The target is the CRISPR system Cms protein Csm2 from Candidatus Kryptonia.

Target sequence: MAEQKYFLRKAETGEWVIKEELVTKEAEKIADELVGNNPRKPDLKSSQLRKFYMEVKALEDRVKAEKFDKIKPLVKMLKVKVNYQKGRGLVPPKFVDFITKCIDNVNDENDFKAFVTHFEAVVGYYYGKAEKFD

Starting minibinder: SEEDLRKLARLLARMLKIILKGAKATPEEREELERIRKEFHEGFLGNMGPEEDERLRELYREERRRQ

A model of the two together, with the target as the first chain:
Amino acid sequence: MAEQKYFLRKAETGEWVIKEELVTKEAEKIADELVGNNPRKPDLKSSQLRKFYMEVKALEDRVKAEKFDKIKPLVKMLKVKVNYQKGRGLVPPKFVDFITKCIDNVNDENDFKAFVTHFEAVVGYYYGKAEKFD
Amino acid sequence: SEEDLRKLARLLARMLKIILKGAKATPEEREELERIRKEFHEGFLGNMGPEEDERLRELYREERRRQ
């Protein structure tokens, strides 16, 4: 557990890189779950996806200017925000599961950067999903 | 605008293409990715109603087919 990185693997170059499945098959699977059975009426509305993405990117911008230790509590607060949105009926349970699993595994700045990349891949696949159900 | 939405669709498609390369992305592609992410962020967070959002999905699907 402590030696396993949720987001990252060590490349042959020696650098830490995002696991390929998190920007391929796993991102696509998550996007399928977020859209649900009807691509014309996605379970997660794109406006809610964009709204949450905005919050994530604002934190990423702050991490560039501030030490991650100061930002980490705000990253962890994303779990609180997504649960509040669920209670309001704004986001589906699958989105809460996705965000919670990701945030629970963000321990340092590199984890957070990988999370942002993973989330961006999910966004990309989300916008592509209508083709699977047409 | 339609042109703005087409630009966002291209940025999203290009961004994903570079991300999918992972460690195989060149240093130049990694720099391009950072520029694209900033530009996408600024455009994607603009005011978009349901019609613009649906149009972006259509344009992104078209962009994906070209690849």

All structures and binding changes here are computed predictions of each variant's interface, not measurements.

## Mutant 1: position 30

The Arg30 to Lys mutant looks, in the model, neither better nor worse than the incumbent (the best design so far, here the starting one). Arg30, on binder helix 2, forms a salt bridge with target Glu15. Lysine keeps the charge but finds no lasting partner, so the bridge seems dispensable. Arg30 stays.

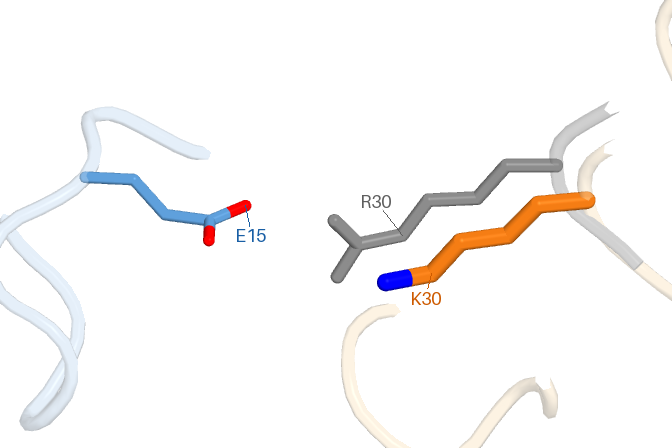
Arg30 to Lys near target Glu15, with the old side chain gray, the new one orange and target residues blue. Each close-up shows one of several predicted models, with close polar atoms joined by dashes; only those that persist from model to model count as bonds in the text.

## Mutant 2: positions 12, 44, 45 and 57

Replacing Leu12 with Met, Phe44 with Leu, Leu45 with Ile and Arg57 with Ile hardly alters predicted affinity. Met12 still meets target Tyr127. Leu44 keeps target Tyr53 and adds Met54, but gives up Arg50, Val123 and Tyr127, while Ile45 only grazes Met54. Ile57 stays against target Tyr127 but cannot hydrogen-bond to the Pro39 backbone. The nonpolar contacts seem to tolerate this reshuffling, and none of the replacements is kept.

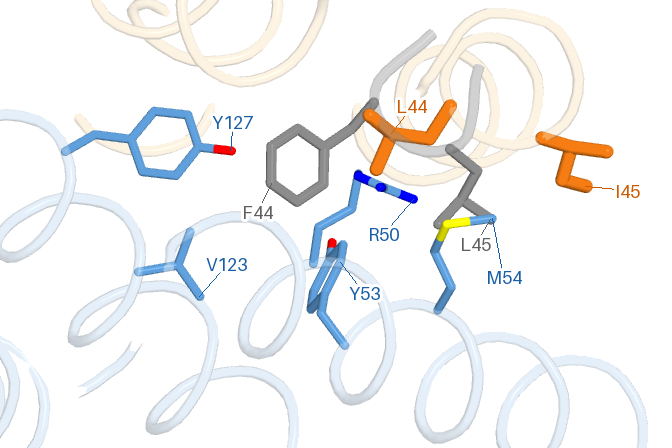
Phe44 to Leu and Leu45 to Ile beside target Arg50, Tyr53 and Met54.

## Mutant 3: positions 16, 23, 48 and 56

With Leu16 to Ala, Ala23 to Gly, Met48 to Leu and Leu56 to Phe, the binder is predicted to bind more weakly than the incumbent. It has no reliable docked position, leaving only the old contacts to reason from. Leu16 covers target Ala121 and Gly124, loop residue Ala23 brushes target Ala11 and Val17, and Met48 and Leu56 rest on target Arg50 and Tyr127 respectively. Shortening Leu16 could leave a gap, but any of the four might contribute.

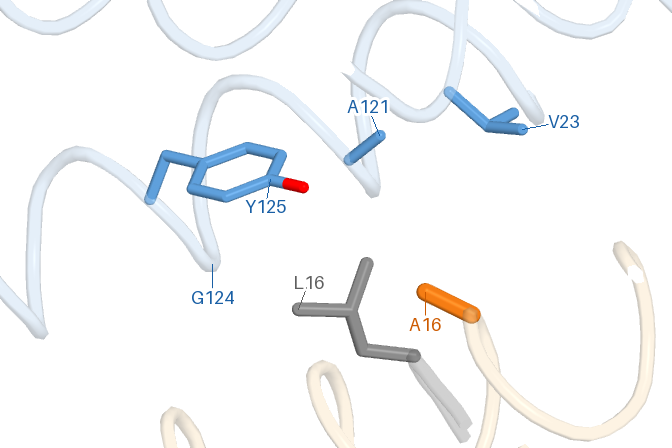
Leu16 to Ala facing target Ala121, Gly124 and Tyr125.

## Mutant 4: positions 16 and 19

As a result of Leu16 to Tyr and Ile19 to Val, predicted affinity is lost, and the model cannot place the binder with confidence. Both sit on binder helix 1. Tyrosine may be too bulky where Leu16 lies close against target Ala121 and Gly124, and valine may fall short of Ile19's partners, target Val23 and Thr117. The two effects cannot be separated.

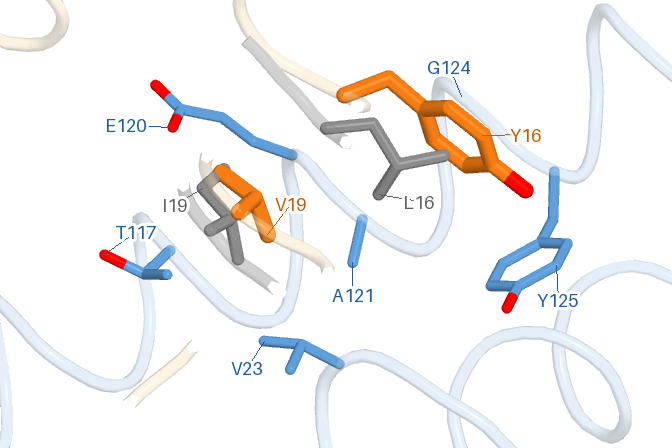
Ile19 to Val and Leu16 to Tyr near target Val23, Thr117, Ala121 and Gly124.

## Mutant 5: position 37

Per the model, Arg37 to Gln probably impairs recognition of the target. Arg37, on binder helix 2, lies against target Glu120 and forms a salt bridge with it, despite the like charge of target Lys57 nearby. Glutamine is shorter and neutral, and gives no dependable pose. The pairing with Glu120 seems worth more than any relief from repulsion.

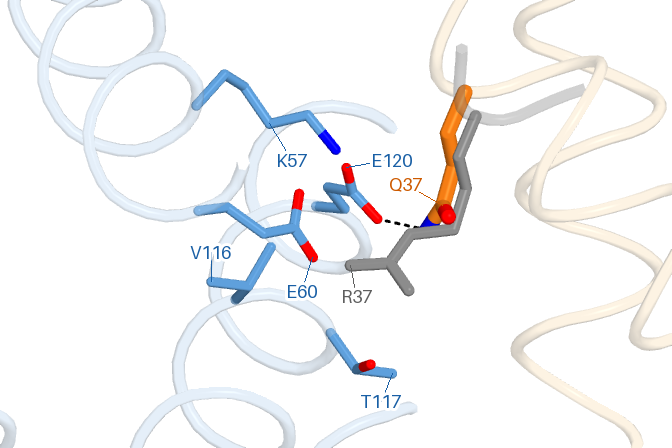
Arg37 to Gln among target Lys57, Thr117 and Glu120.

## Mutant 6: position 19

Against the incumbent, Ile19 to Asn is predicted to leave a poorer binder, with its placement uncertain. Isoleucine gives target Val23 and Thr117 a branched hydrocarbon to nestle against. Asparagine would put an amide there, and burying one without hydrogen-bond partners is costly. This lone replacement suggests that the position needs nonpolar bulk.

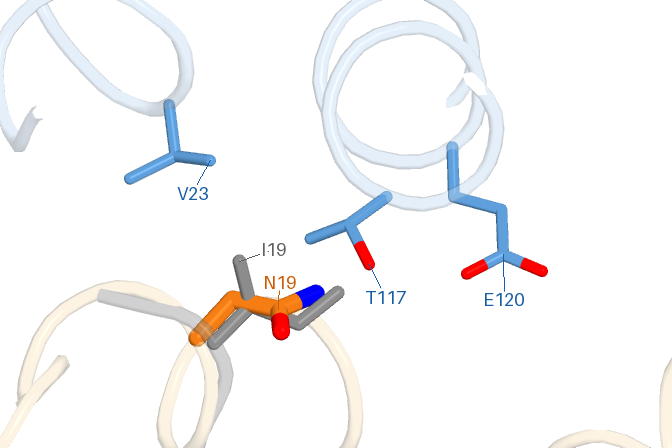
Ile19 to Asn, laid onto the earlier design's pose, by target Val23, Thr117 and Glu120.

## Mutant 7: positions 12, 16, 44 and 56

The mutant combining Leu12 to Ala, Leu16 to Trp, Phe44 to Ser and Leu56 to Met looks like a worse binder in the prediction, and no convincing complex emerges. Binder Leu12, Phe44 and Leu56 all touch target Tyr127, so much of that ring's cover changes at once. Tryptophan may also crowd target Ala121 and Gly124. The blame cannot be narrowed further.

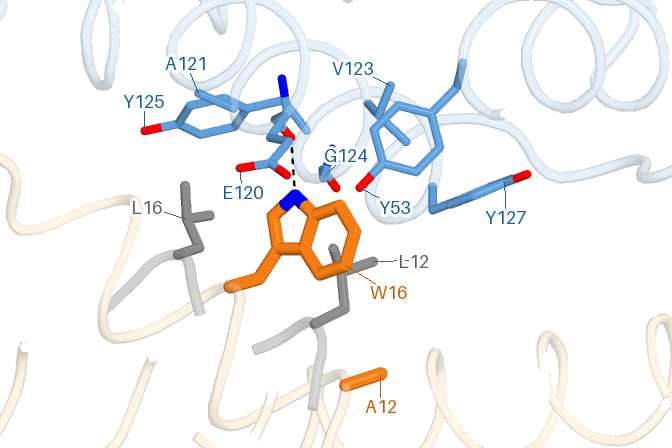
Leu16 to Trp and Leu12 to Ala against target Ala121, Gly124 and Tyr127.

## Mutant 8: positions 15, 30, 37 and 60

Together, Met15 to Phe, Arg30 to Ile, Arg37 to Met and Tyr60 to Gln decrease computed affinity, and the docking becomes unreliable. Binder Met15 and Arg37 both contact target Glu120, and methionine at 37 cannot form the salt bridge, which fits mutant 5. The binder also gives up Arg30's charge and the Tyr60 ring that lies across target Gly124, Tyr127 and Gly128, so several causes are plausible.

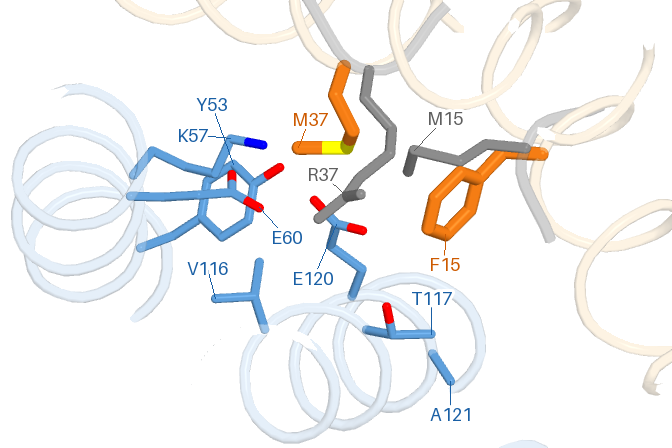
Arg37 to Met and Met15 to Phe, laid onto the earlier design's pose, around target Thr117 and Glu120.

## Mutant 9: position 23

With Ala23 to Glu, the binder is expected to bind about as strongly as the incumbent. Alanine in this binder loop only skims target Ala11 and Val17, whereas glutamate reaches a salt bridge with target Arg9. Meanwhile binder Arg30 loses target Glu15, Leu12 loses Gly124 and Leu20 loses Val23, which may cancel the benefit. The starting design remains the incumbent.

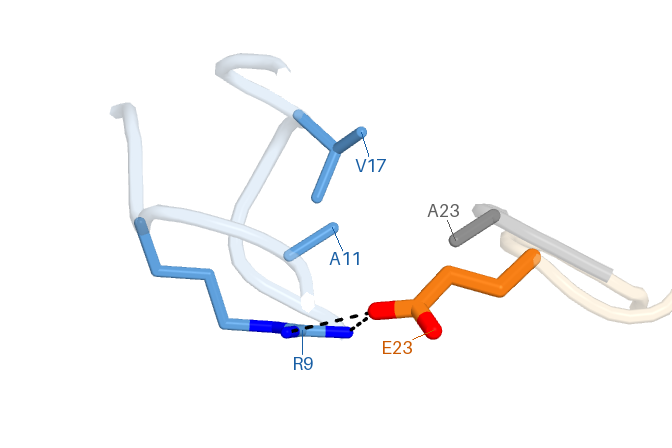
Ala23 to Glu near target Arg9, Ala11 and Val17.

## Mutant 10: positions 12 and 61

Modelled affinity is lost with Leu12 to Ser and Arg61 to Lys, and the binder's position is left in doubt. Leu12 sits on target Gly124 and Tyr127, while Arg61, on binder helix 3, leans on target Ala130 and Glu131. A small polar serine seems the likelier problem, since methionine at 12 was tolerated in mutant 2, but neither replacement is tested alone.

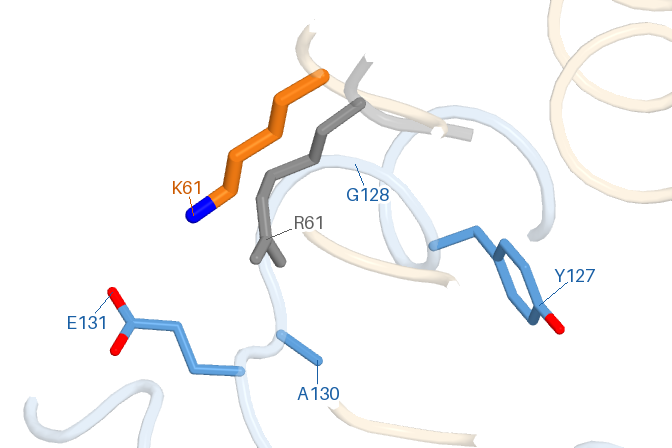
Arg61 to Lys beside target Ala130 and Glu131.

## Mutant 11: positions 17, 41, 44 and 50

According to the model, Lys17 to Glu, His41 to Val, Phe44 to Met and Pro50 to Glu together probably enhance recognition. Val41 keeps histidine's contact with target Lys57 and adds Met54, a natural nonpolar partner. Met44 retains only target Arg50, so phenylalanine's wider reach appears unnecessary. Binder Glu50 just brushes target Lys45, and position 17 has no persistent contact before or after. No single replacement can take the credit, and all four enter the new incumbent.

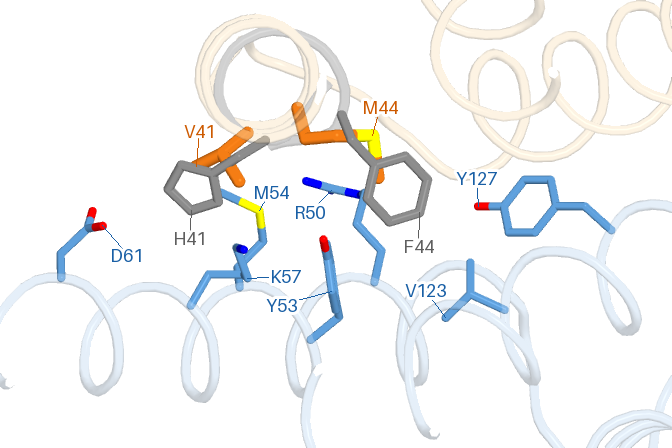
Phe44 to Met and His41 to Val facing target Arg50, Met54 and Lys57.

## Mutant 12: position 62

Glu62 to Ala is predicted to leave binding essentially unchanged. Neither side chain holds a contact with the target from this spot on binder helix 3, so there is probably little to gain or lose. Glu62 stays.

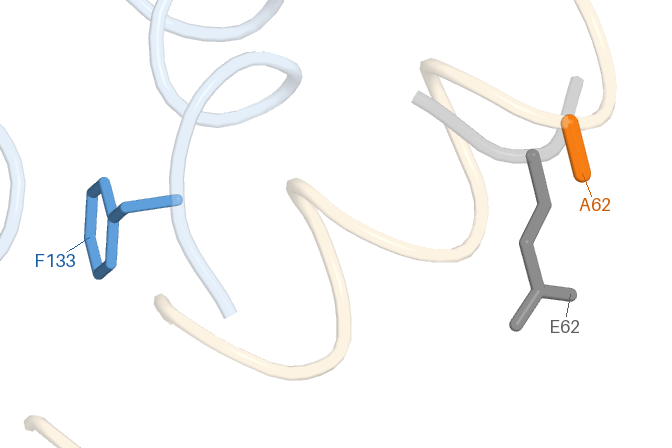
Glu62 to Ala with target Phe133.

## Mutant 13: position 18

The Ile18 to Leu mutant looks like a better binder than the incumbent in the model. Neither residue steadily touches the target, so direct contacts do not explain it. Neighbouring Ile19 does gain a contact with target Glu120, and leucine, which suits helices better than isoleucine, may help helix 1 settle. Leu18 is carried forward.

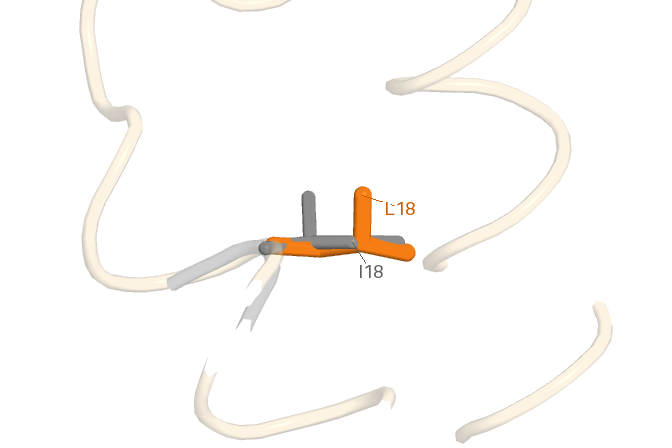
Ile18 to Leu, with no target residue close enough to be drawn.

## Mutant 14: positions 37, 40, 48 and 56

Arg37 to Thr, Phe40 to Met, Met48 to Tyr and Leu56 to Met sharply decrease predicted affinity, leaving no trustworthy pose. In the incumbent, Arg37 hydrogen-bonds to target Thr117 as well as pairing with Glu120, and threonine lacks both its reach and its charge. That fits the earlier losses at this position, but the contacts of binder Phe40, Met48 and Leu56 with target Tyr53, Arg50 and Tyr127 are also at stake.

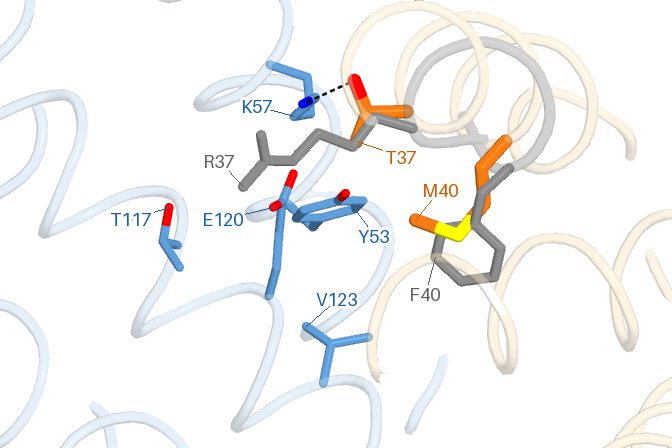
Arg37 to Thr and Phe40 to Met near target Tyr53, Thr117 and Glu120.

## Mutant 15: positions 20 and 23

With Leu20 to Ile and Ala23 to Glu, the binder is predicted to bind far more strongly than the incumbent. Position 20 shifts its contact from target Val23 to Thr24. Glu23 again pairs with target Arg9, and binder Arg30 again releases target Glu15. Glu23 alone made little difference in mutant 9, so the gain may come from Ile20, from the pair, or from the replacements adopted since. Both are kept.

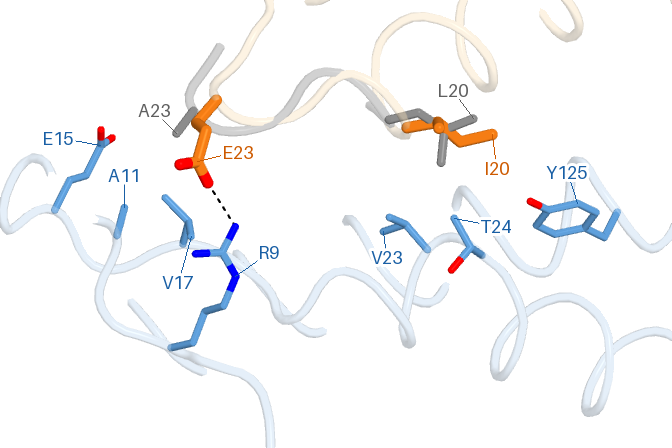
Leu20 to Ile and Ala23 to Glu near target Arg9, Val23 and Thr24.

## Mutant 16: position 53

As a result of Asp53 to Lys, a large amount of computed affinity is lost. Asp53, on binder helix 3, forms a salt bridge with target Arg50 and hydrogen bonds with Ser46 and Tyr127. Lysine instead brings a like charge close to Arg50 and turns to the target's last residues, Phe133 and Asp134. Binder Met48 also loses target Arg50, and Leu56 loses Tyr127. The new contacts apparently cannot make up for the broken network, so Asp53 stays.

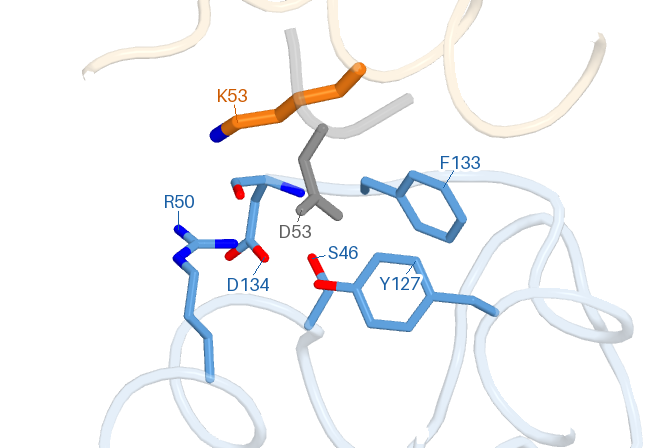
Asp53 to Lys among target Ser46, Arg50, Tyr127, Phe133 and Asp134.

## Mutant 17: position 57

Per the model, Arg57 to Phe probably leaves recognition intact. The binder's arginine hydrogen-bonds to target Ser46 and lies along Tyr127. Phenylalanine gives up that bond but touches both residues, plus target Ala130 and Glu131. As with isoleucine in mutant 2, covering Tyr127 may matter more here than charge. The incumbent stands.

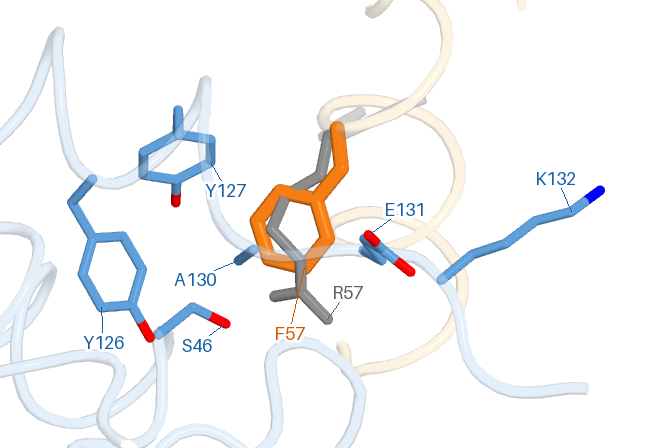
Arg57 to Phe beside target Ser46, Tyr127, Ala130 and Glu131.

## What Csm2 wants from a binder

The best design overall is mutant 15, predicted to bind far better than the start, with a confidently modelled interface. It carries Glu17, Leu18, Ile20, Glu23, Val41, Met44 and Glu50.

Final sequence: SEEDLRKLARLLARMLELIIKGEKATPEEREELERIRKEFVEGMLGNMGEEEDERLRELYREERRRQ

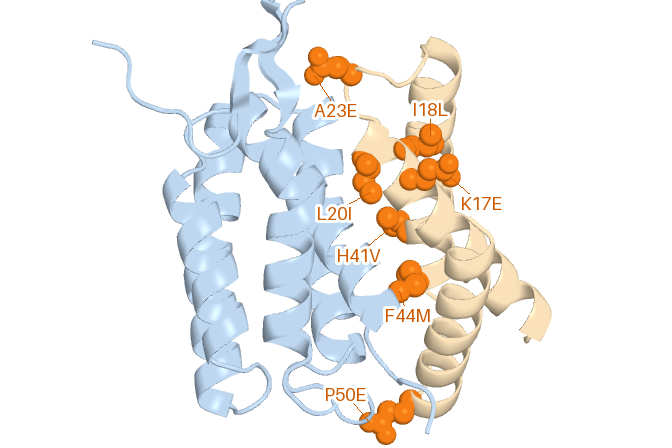
The final complex, with the target pale blue, the binder pale orange and side chains that differ from the start as orange spheres.

The predictions favor nonpolar side chains on the target helix running from Thr117 to Gly128, where small residues let the binder come close. Binder Leu12, Leu16, Ile19, Leu56 and Tyr60 supply these, though only position 19 is tested alone. Binder Phe40, Val41, Met44, Leu45 and Met48 cover target Arg50, Tyr53, Met54 and Lys57, and position 44 need not be aromatic.

The best-supported charges are binder Arg37 against target Glu120 and binder Asp53 against target Arg50. Ile20 with Glu23, facing target Thr24 and Arg9, is favored as a pair, as is Leu18 on its own just off the interface. Binder positions 30, 57 and 62 allow some freedom.

The predictions argue against removing the charge at 37, reversing it at 53, or making 19 polar. Less certainly, since these come from combined replacements, they disfavor small residues at 12 and either alanine or a large aromatic at 16.